# A nanobody on the helical face of an Hpt domain

The surface covered by the nanobody was mostly helical, a mixture of charged, polar and aliphatic side chains with a short stretch of loop at one edge. It belonged to an Hpt domain-containing protein from the Terrabacteria group. All structures and binding effects described here came from computational prediction, and none was measured in the laboratory.

Target sequence: MIVLDELKVVDVSFALDLIGGNDQIYHKVVAVFLENQSHLIEEIEKKLEEDMDEVRILVHTCKGISKNLGSVQLYEVSRLFEDAIIKRNHDLISRYFKQFSSIFSQVLKELKIIQMQNN

Starting nanobody: DVQLVESGGGLVQPGGSLRLSCAYSGSTSNIYAIDWYRQAPGKERELVAGIDWNGSGSADSTNYADSVKGRFTISRDSAKNTVYLQMNSLKPEDTAVYYCNALNFPRYGLDEYWGQGTQVTVSS

Backbone model:
Amino acid sequence: MIVLDELKVVDVSFALDLIGGNDQIYHKVVAVFLENQSHLIEEIEKKLEEDMDEVRILVHTCKGISKNLGSVQLYEVSRLFEDAIIKRNHDLISRYFKQFSSIFSQVLKELKIIQMQNN
Amino acid sequence: DVQLVESGGGLVQPGGSLRLSCAYSGSTSNIYAIDWYRQAPGKERELVAGIDWNGSGSADSTNYADSVKGRFTISRDSAKNTVYLQMNSLKPEDTAVYYCNALNFPRYGLDEYWGQGTQVTVSS
Repeated sequence: MIVLDELKVVDVSFALDLIGGNDQIYHKVVAVFLENQSHLIEEIEKKLEEDMDEVRILVHTCKGISKNLGSVQLYEVSRLFEDAIIKRNHDLISRYFKQFSSIFSQVLKELKIIQMQNN
Repeated sequence: DVQLVESGGGLVQPGGSLRLSCAYSGSTSNIYAIDWYRQAPGKERELVAGIDWNGSGSADSTNYADSVKGRFTISRDSAKNTVYLQMNSLKPEDTAVYYCNALNFPRYGLDEYWGQGTQVTVSS
């Protein structure tokens, strides 16, 4: 039960409304995200100096998933970060990567709580 | 609602120093980051420096544009709800209107707040 009311960046009710209330689908989306995306920050960090087009793709993918996870905050910060990458604005890229990393890390923490409480 | 008020601008000679202040007030419990931007005549607004805090217990985290690294320092006095930009070794190229900006990510969106700006002029 429980700590769902204490979540800061994941709104489970918002996510469920998007997918028609199907709790099983939501928990599948969470499980797949945790399996595939838990190391996204490290991957971006590695590629920031090498392949900005790949970084854009990684961020764009995260943006596309964010609302289905229940995180409008992750969606909005991902959008700002992607826009800075598209413009090749290096100062904003550095700035928004920091903000993206903070929100993303909190999203991972909260999704792990949700996953544990589903078991 | 959040209000941001800049102060501390003025005229200074090359090599001089100024300290800008950004006082934030109103519904500030969700403000965890303040940035300084500047805009010179005929140019786009550009990021100068940013500072993040997480609301309790954590050390502040800072960012600087390449053009100001080593000359400018951003800091925060949480008791006064004020962010400072200490500008040292000022150059004519630093002449601009300086704005503070708060970008806040509440649960359901994005809030953005700007101050009115303060003029910095570096001239002999």

Residues are numbered sequentially along each chain, without an antibody numbering scheme. Each design carried one mutation in the binder and was compared with the parent, meaning the best design up to that point.

## The Arg95 helix and the CDR3 contacts

The first design, D52S, replaced a CDR2 aspartate that formed a salt bridge with the target's Arg95. With this mutation on the binder, predicted binding fell far below that of the parent. No reliable arrangement of the complex emerged. Serine is short and neutral, so the lost charge pairing was the likely cause.

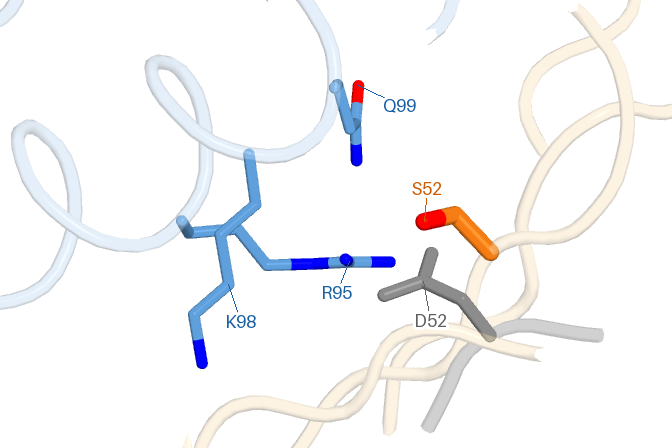
D52S beside the target's Arg95, Lys98 and Gln99, with the old side chain gray, the new one orange and target residues blue. In every panel, a dashed line is a polar contact in that particular model; a bond that most other predictions lack is treated as absent in the text.

Y108L altered a CDR3 tyrosine that lay against the target's Asp11 and hydrogen-bonded to it. Modelling placed the design about level with the parent, and it was not kept. The leucine rested instead on the target's Phe14 and Val72, suggesting that nonpolar contact could stand in for the polar one.

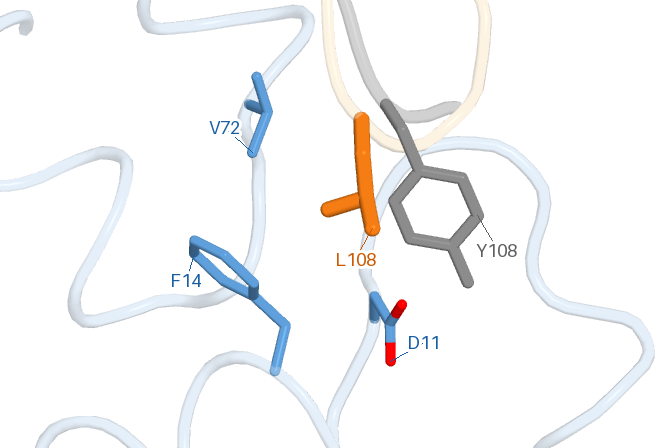
Y108L with the target's Asp11, Phe14 and Val72.

In F105I, the mutated CDR3 phenylalanine had been nestled among the target's Gln73, Glu76, Val77, Leu80 and Ile103. The variant showed a large loss in predicted affinity. The model could not place it with confidence. Isoleucine is also hydrophobic, but its shorter, branched shape probably could not fill the space occupied by a flat ring.

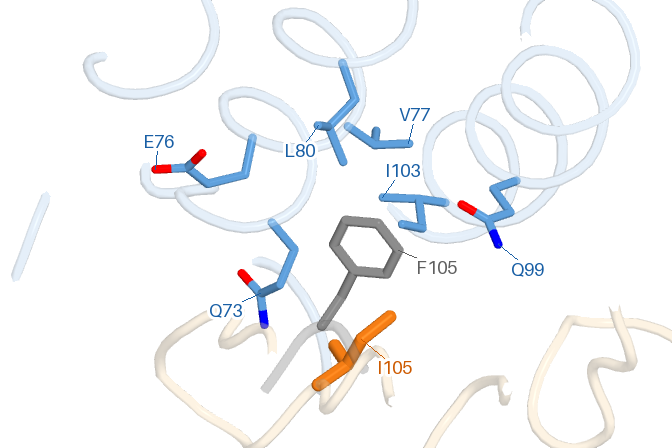
F105I among the target's Gln73, Glu76, Val77, Leu80, Gln99 and Ile103.

L103F enlarged a CDR3 leucine that leaned on the target's Tyr96. Upon this mutation, the complex was predicted to form far less readily. Its geometry was left uncertain, so crowding by the larger ring remained only a plausible explanation.

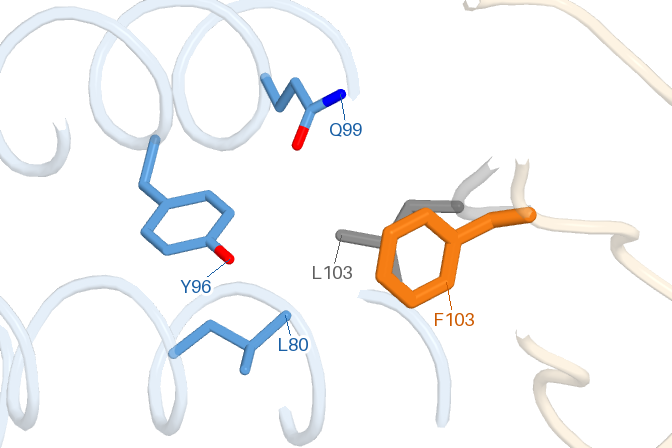
L103F laid onto the parent's pose, near the target's Leu80, Tyr96 and Gln99.

D52T put threonine in place of the aspartate paired with the target's Arg95. It was predicted to be severely detrimental to binding. Again no dependable complex was obtained. Serine and threonine both offer a hydroxyl without a charge, and their shared result pointed to a need for the carboxylate.

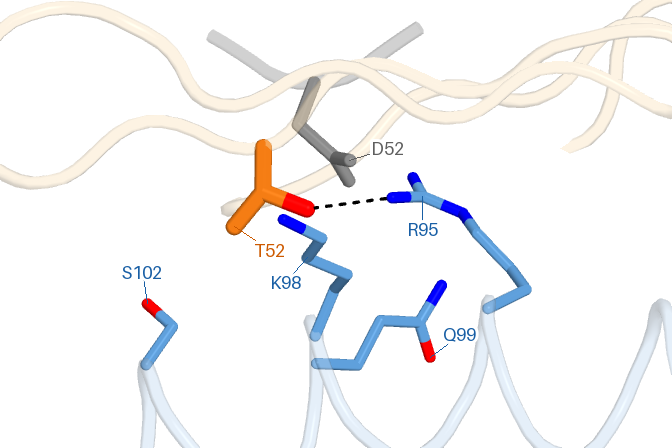
D52T near the target's Arg95, Lys98, Gln99 and Ser102.

## Gln99 and the margins of the loops

A33S added a hydroxyl to a CDR1 alanine that only grazed the target's Arg95 and Gln99. Predicted binding rose, and the design became the new parent. Ser33 hydrogen-bonded to Gln99, as did the binder's Asp52, while the binder's Tyr32 settled against the target's Gln99 and Ile103. A small polar group apparently suited the glutamine amide and helped seat the neighbouring residues.

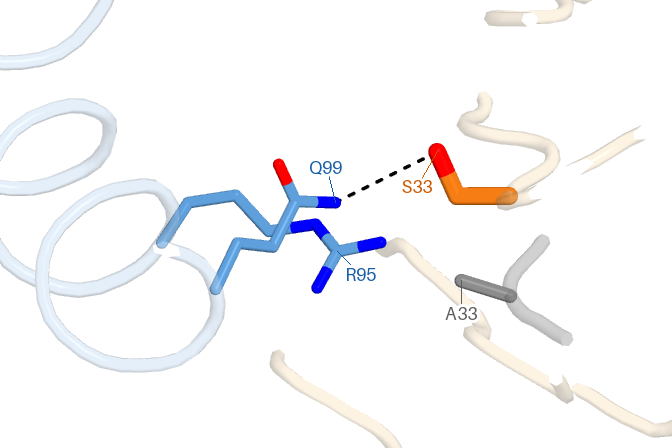
A33S with the target's Arg95 and Gln99.

D111L removed a charge from a CDR3 position with no persistent target contact. The calculation put it roughly on a par with the parent, which was retained. Leucine found no partner either, so the added hydrophobic surface presumably went unused.

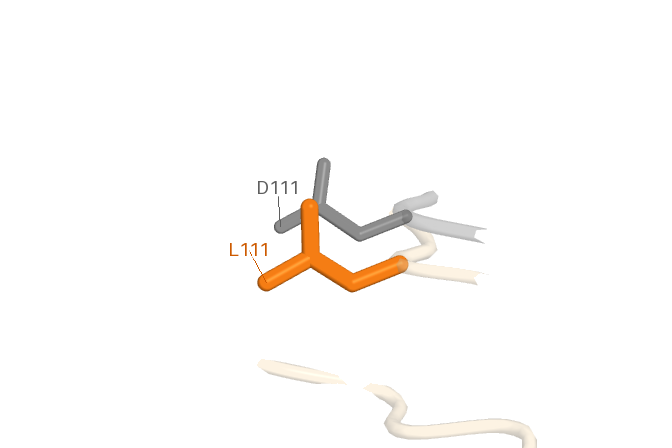
D111L, with no target residue close enough to be drawn.

S58Y introduced a large ring at a CDR2 serine that also lacked a steady contact. The variant showed essentially no change in computed affinity and was set aside. The tyrosine did not engage the target, and a new backbone hydrogen bond between the binder's Ser56 and the target's Ser102 brought no evident advantage.

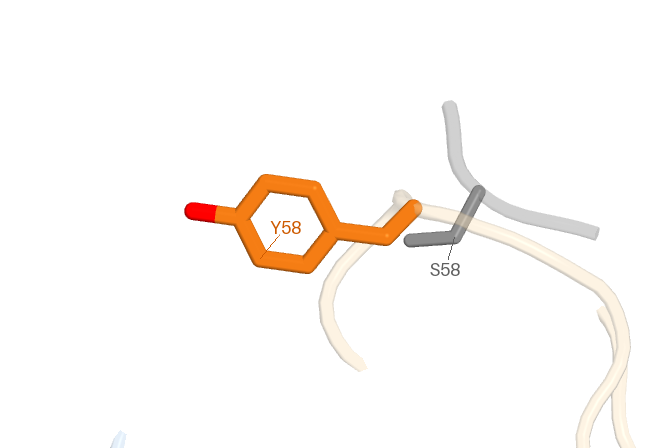
S58Y, with no target residue within drawing range.

W53F trimmed a CDR2 tryptophan that had no lasting hold on the target. The modelled complex then formed more readily, and this design took over as parent, carrying A33S with it. The phenylalanine made no steady contact either, and a hydrogen bond from the binder's Asn63 to the target's Arg95 disappeared. The contacts did not explain the gain.

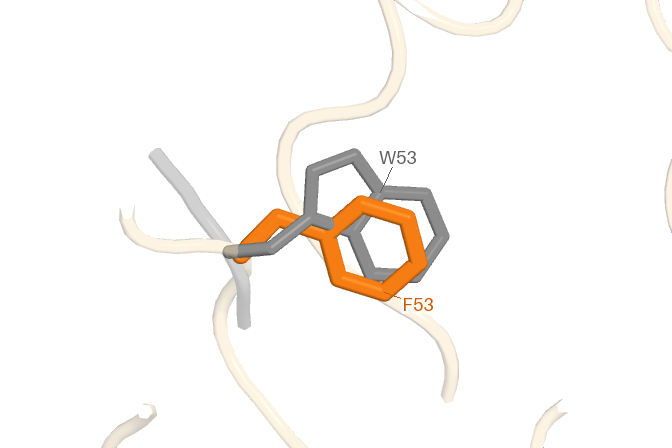
W53F, with no target residue near enough to show.

P106T exchanged a CDR3 proline that made no consistent contact with the target. The mutation was predicted to benefit binding and joined A33S and W53F in the parent. Thr106 merely brushed the target's Val72, which seemed too little to account for the result. Removing proline's backbone constraint may have let the loop sit more comfortably.

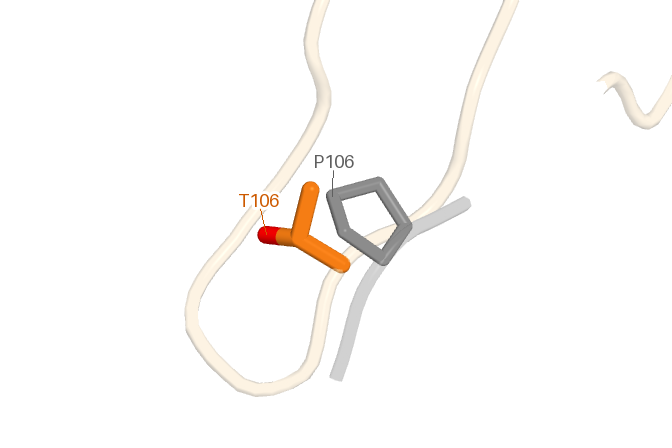
P106T, shown without target residues because none was close enough to draw.

## Around Arg95, Glu76 and Leu80

G50W placed the largest side chain at a CDR2 glycine that lightly touched the target's Arg95. Predicted binding dropped steeply relative to the parent. No trustworthy binding mode was found. The glycine probably left room for the arginine, and an indole there would be expected to obstruct it.

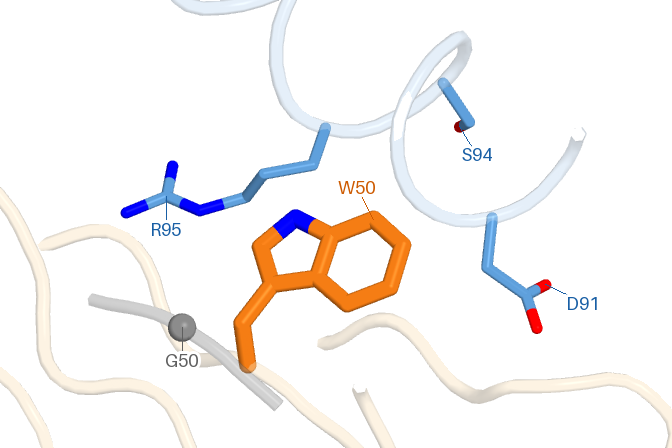
G50W beside the target's Asp91, Ser94 and Arg95.

F105M changed the phenylalanine that, in this parent, lay against the target's Gln73, Glu76 and Ile103. The prediction placed the design below the parent. Methionine kept Gln73 and Ile103 and reached the target's Val9, but no longer covered Glu76. Some new contacts appeared nearby, while the binder's Arg107 lost its salt bridge to Asp11 and hydrogen bond to Ser13, and its Tyr108 left Phe14. Together with the isoleucine result, this suggested that the broad, rigid ring held CDR3 in place better than an aliphatic chain.

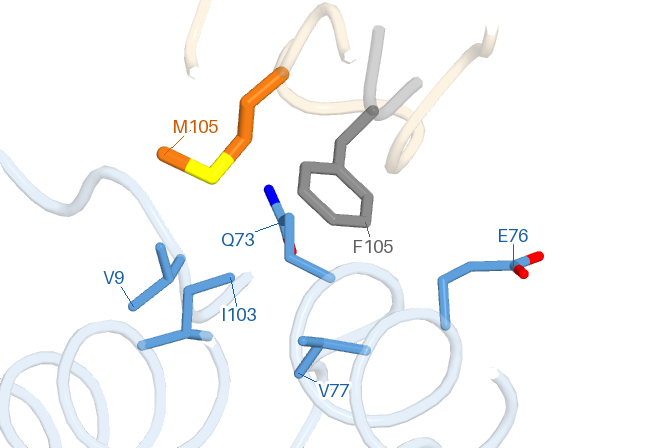
F105M among the target's Val9, Gln73, Glu76, Val77 and Ile103.

L110Y enlarged a CDR3 leucine that rested on the target's Glu76 and Leu80. The variant suffered a large loss in computed affinity. Tyrosine stayed on Glu76 and gained packing and a hydrogen bond with the target's Arg79, but gave up Leu80. The binder's framework Tyr37 also parted from the target's Leu92. The new polar contact apparently could not repay the lost nonpolar fit.

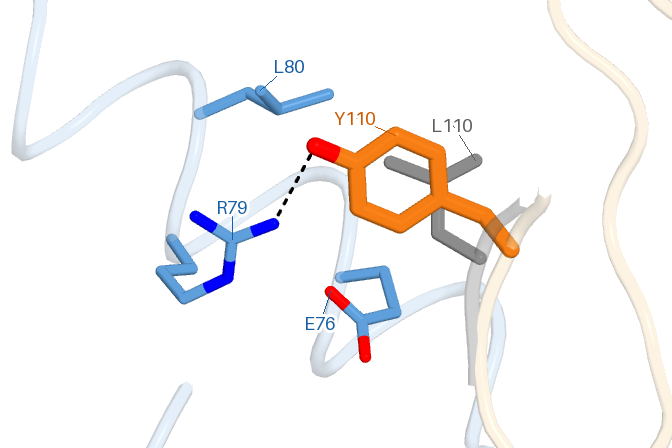
L110Y with the target's Glu76, Arg79 and Leu80.

L110V shortened the same leucine over Glu76 and Leu80. With this mutation, the complex was expected to form less readily. Valine touched only Glu76, and the binder's Tyr108 lost the target's Phe14. Both the larger and the smaller replacement had surrendered Leu80, implying that leucine had the length and shape to reach it.

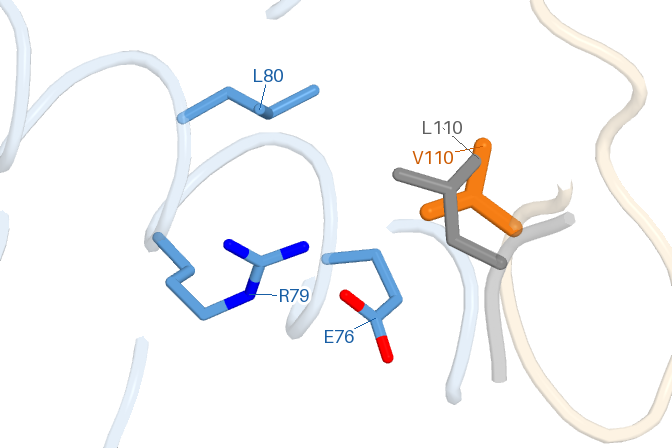
L110V with the target's Glu76, Arg79 and Leu80.

D35A removed a CDR1 carboxylate that, like Asp52, formed a salt bridge with the target's Arg95. The prediction marked it as strongly detrimental to binding. Alanine scarcely reached the arginine, and although the binder's Ser33 now hydrogen-bonded to Arg95, its Arg107 and Tyr108 lost contact with the target's Ser13 and Phe14, respectively. As at position 52, a neutral hydroxyl seemed a poor substitute for a charge.

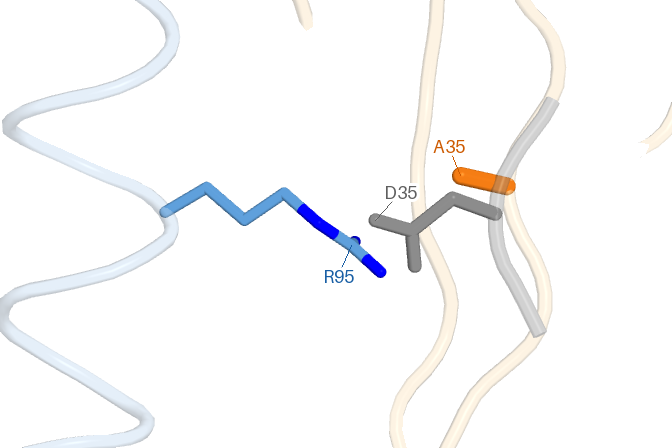
D35A facing the target's Arg95.

## The tyrosines beside Phe14 and Gln99

Y108K introduced a positive charge at the binder's Tyr108, which by now lay on the target's Phe14. Predicted binding stayed about flat, and the parent was retained. Lysine only skimmed the target's Val72, and the binder's Arg107 lost its bond to Ser13. Meanwhile the binder's Phe105 gained Val77 and Leu80, and its Tyr32 bonded to Ser102, perhaps in compensation. With leucine also tolerated earlier, position 108 appeared permissive.

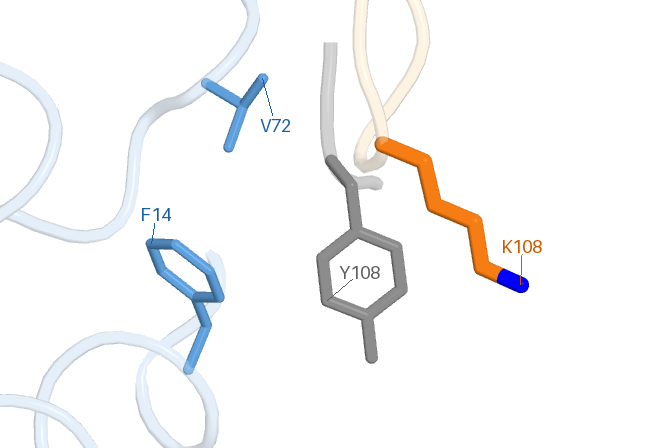
Y108K near the target's Phe14 and Val72.

Y32T removed a CDR1 ring that lay across the target's Gln99 and Ile103. Modelling ranked it about even with the parent, and it was not adopted. Threonine made no stable contact, and the binder's Arg107 and Tyr108 slipped from Ser13 and Phe14. However, its Asn63 regained the hydrogen bond to Arg95 and its Phe105 picked up Val77 and Leu80. The ring seemed dispensable, possibly because these shifts balanced out.

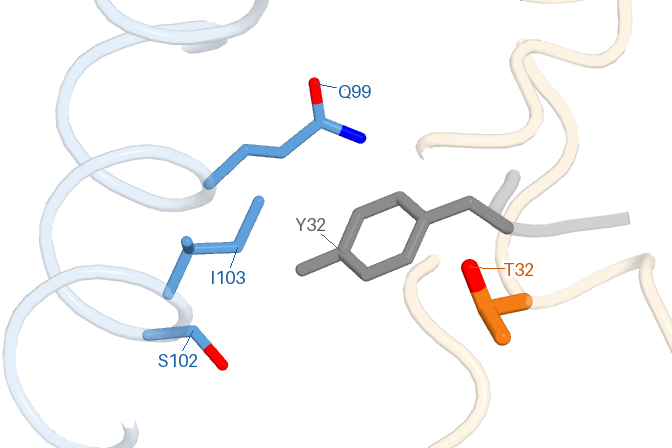
Y32T near the target's Gln99, Ser102 and Ile103.

## What the surface asked of a binder

The best design was A33S/W53F/P106T, predicted with a confident interface to bind far better than the starting nanobody.

Final nanobody: DVQLVESGGGLVQPGGSLRLSCAYSGSTSNIYSIDWYRQAPGKERELVAGIDFNGSGSADSTNYADSVKGRFTISRDSAKNTVYLQMNSLKPEDTAVYYCNALNFTRYGLDEYWGQGTQVTVSS

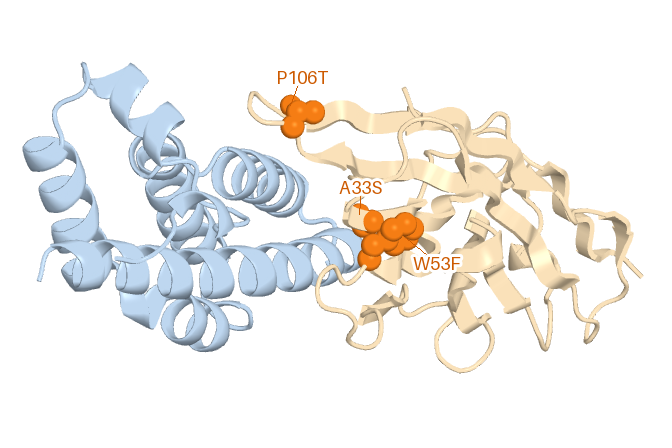
The whole final complex, with the target pale blue, the binder pale orange and the side chains that differ from the start as orange spheres.

The predictions favored an acidic pair, the binder's Asp35 and Asp52, around the target's Arg95, with glycine leaving room at position 50 and a small hydroxyl at position 33 for the target's Gln99. In CDR3 they favored the aromatic Phe105 against the target's Gln73, Glu76 and Ile103, and Leu110 reaching its Leu80. Leucine was preferred to phenylalanine at binder position 103. Phe53 and Thr106 also helped, for reasons the contacts left unclear.

The binder's framework covered the target's His90, Asp91, Leu92, Ser94 and Lys98, and its Arg107 paired with Asp11, but these binder residues were never varied. Positions 32, 58, 108 and 111 accepted the replacements tried without a predicted gain. The changes to avoid, on this computed evidence, were neutralizing either aspartate at Arg95, adding bulk at positions 50 or 103, replacing the ring at 105 with an aliphatic chain, and resizing Leu110, even in exchange for a new hydrogen bond.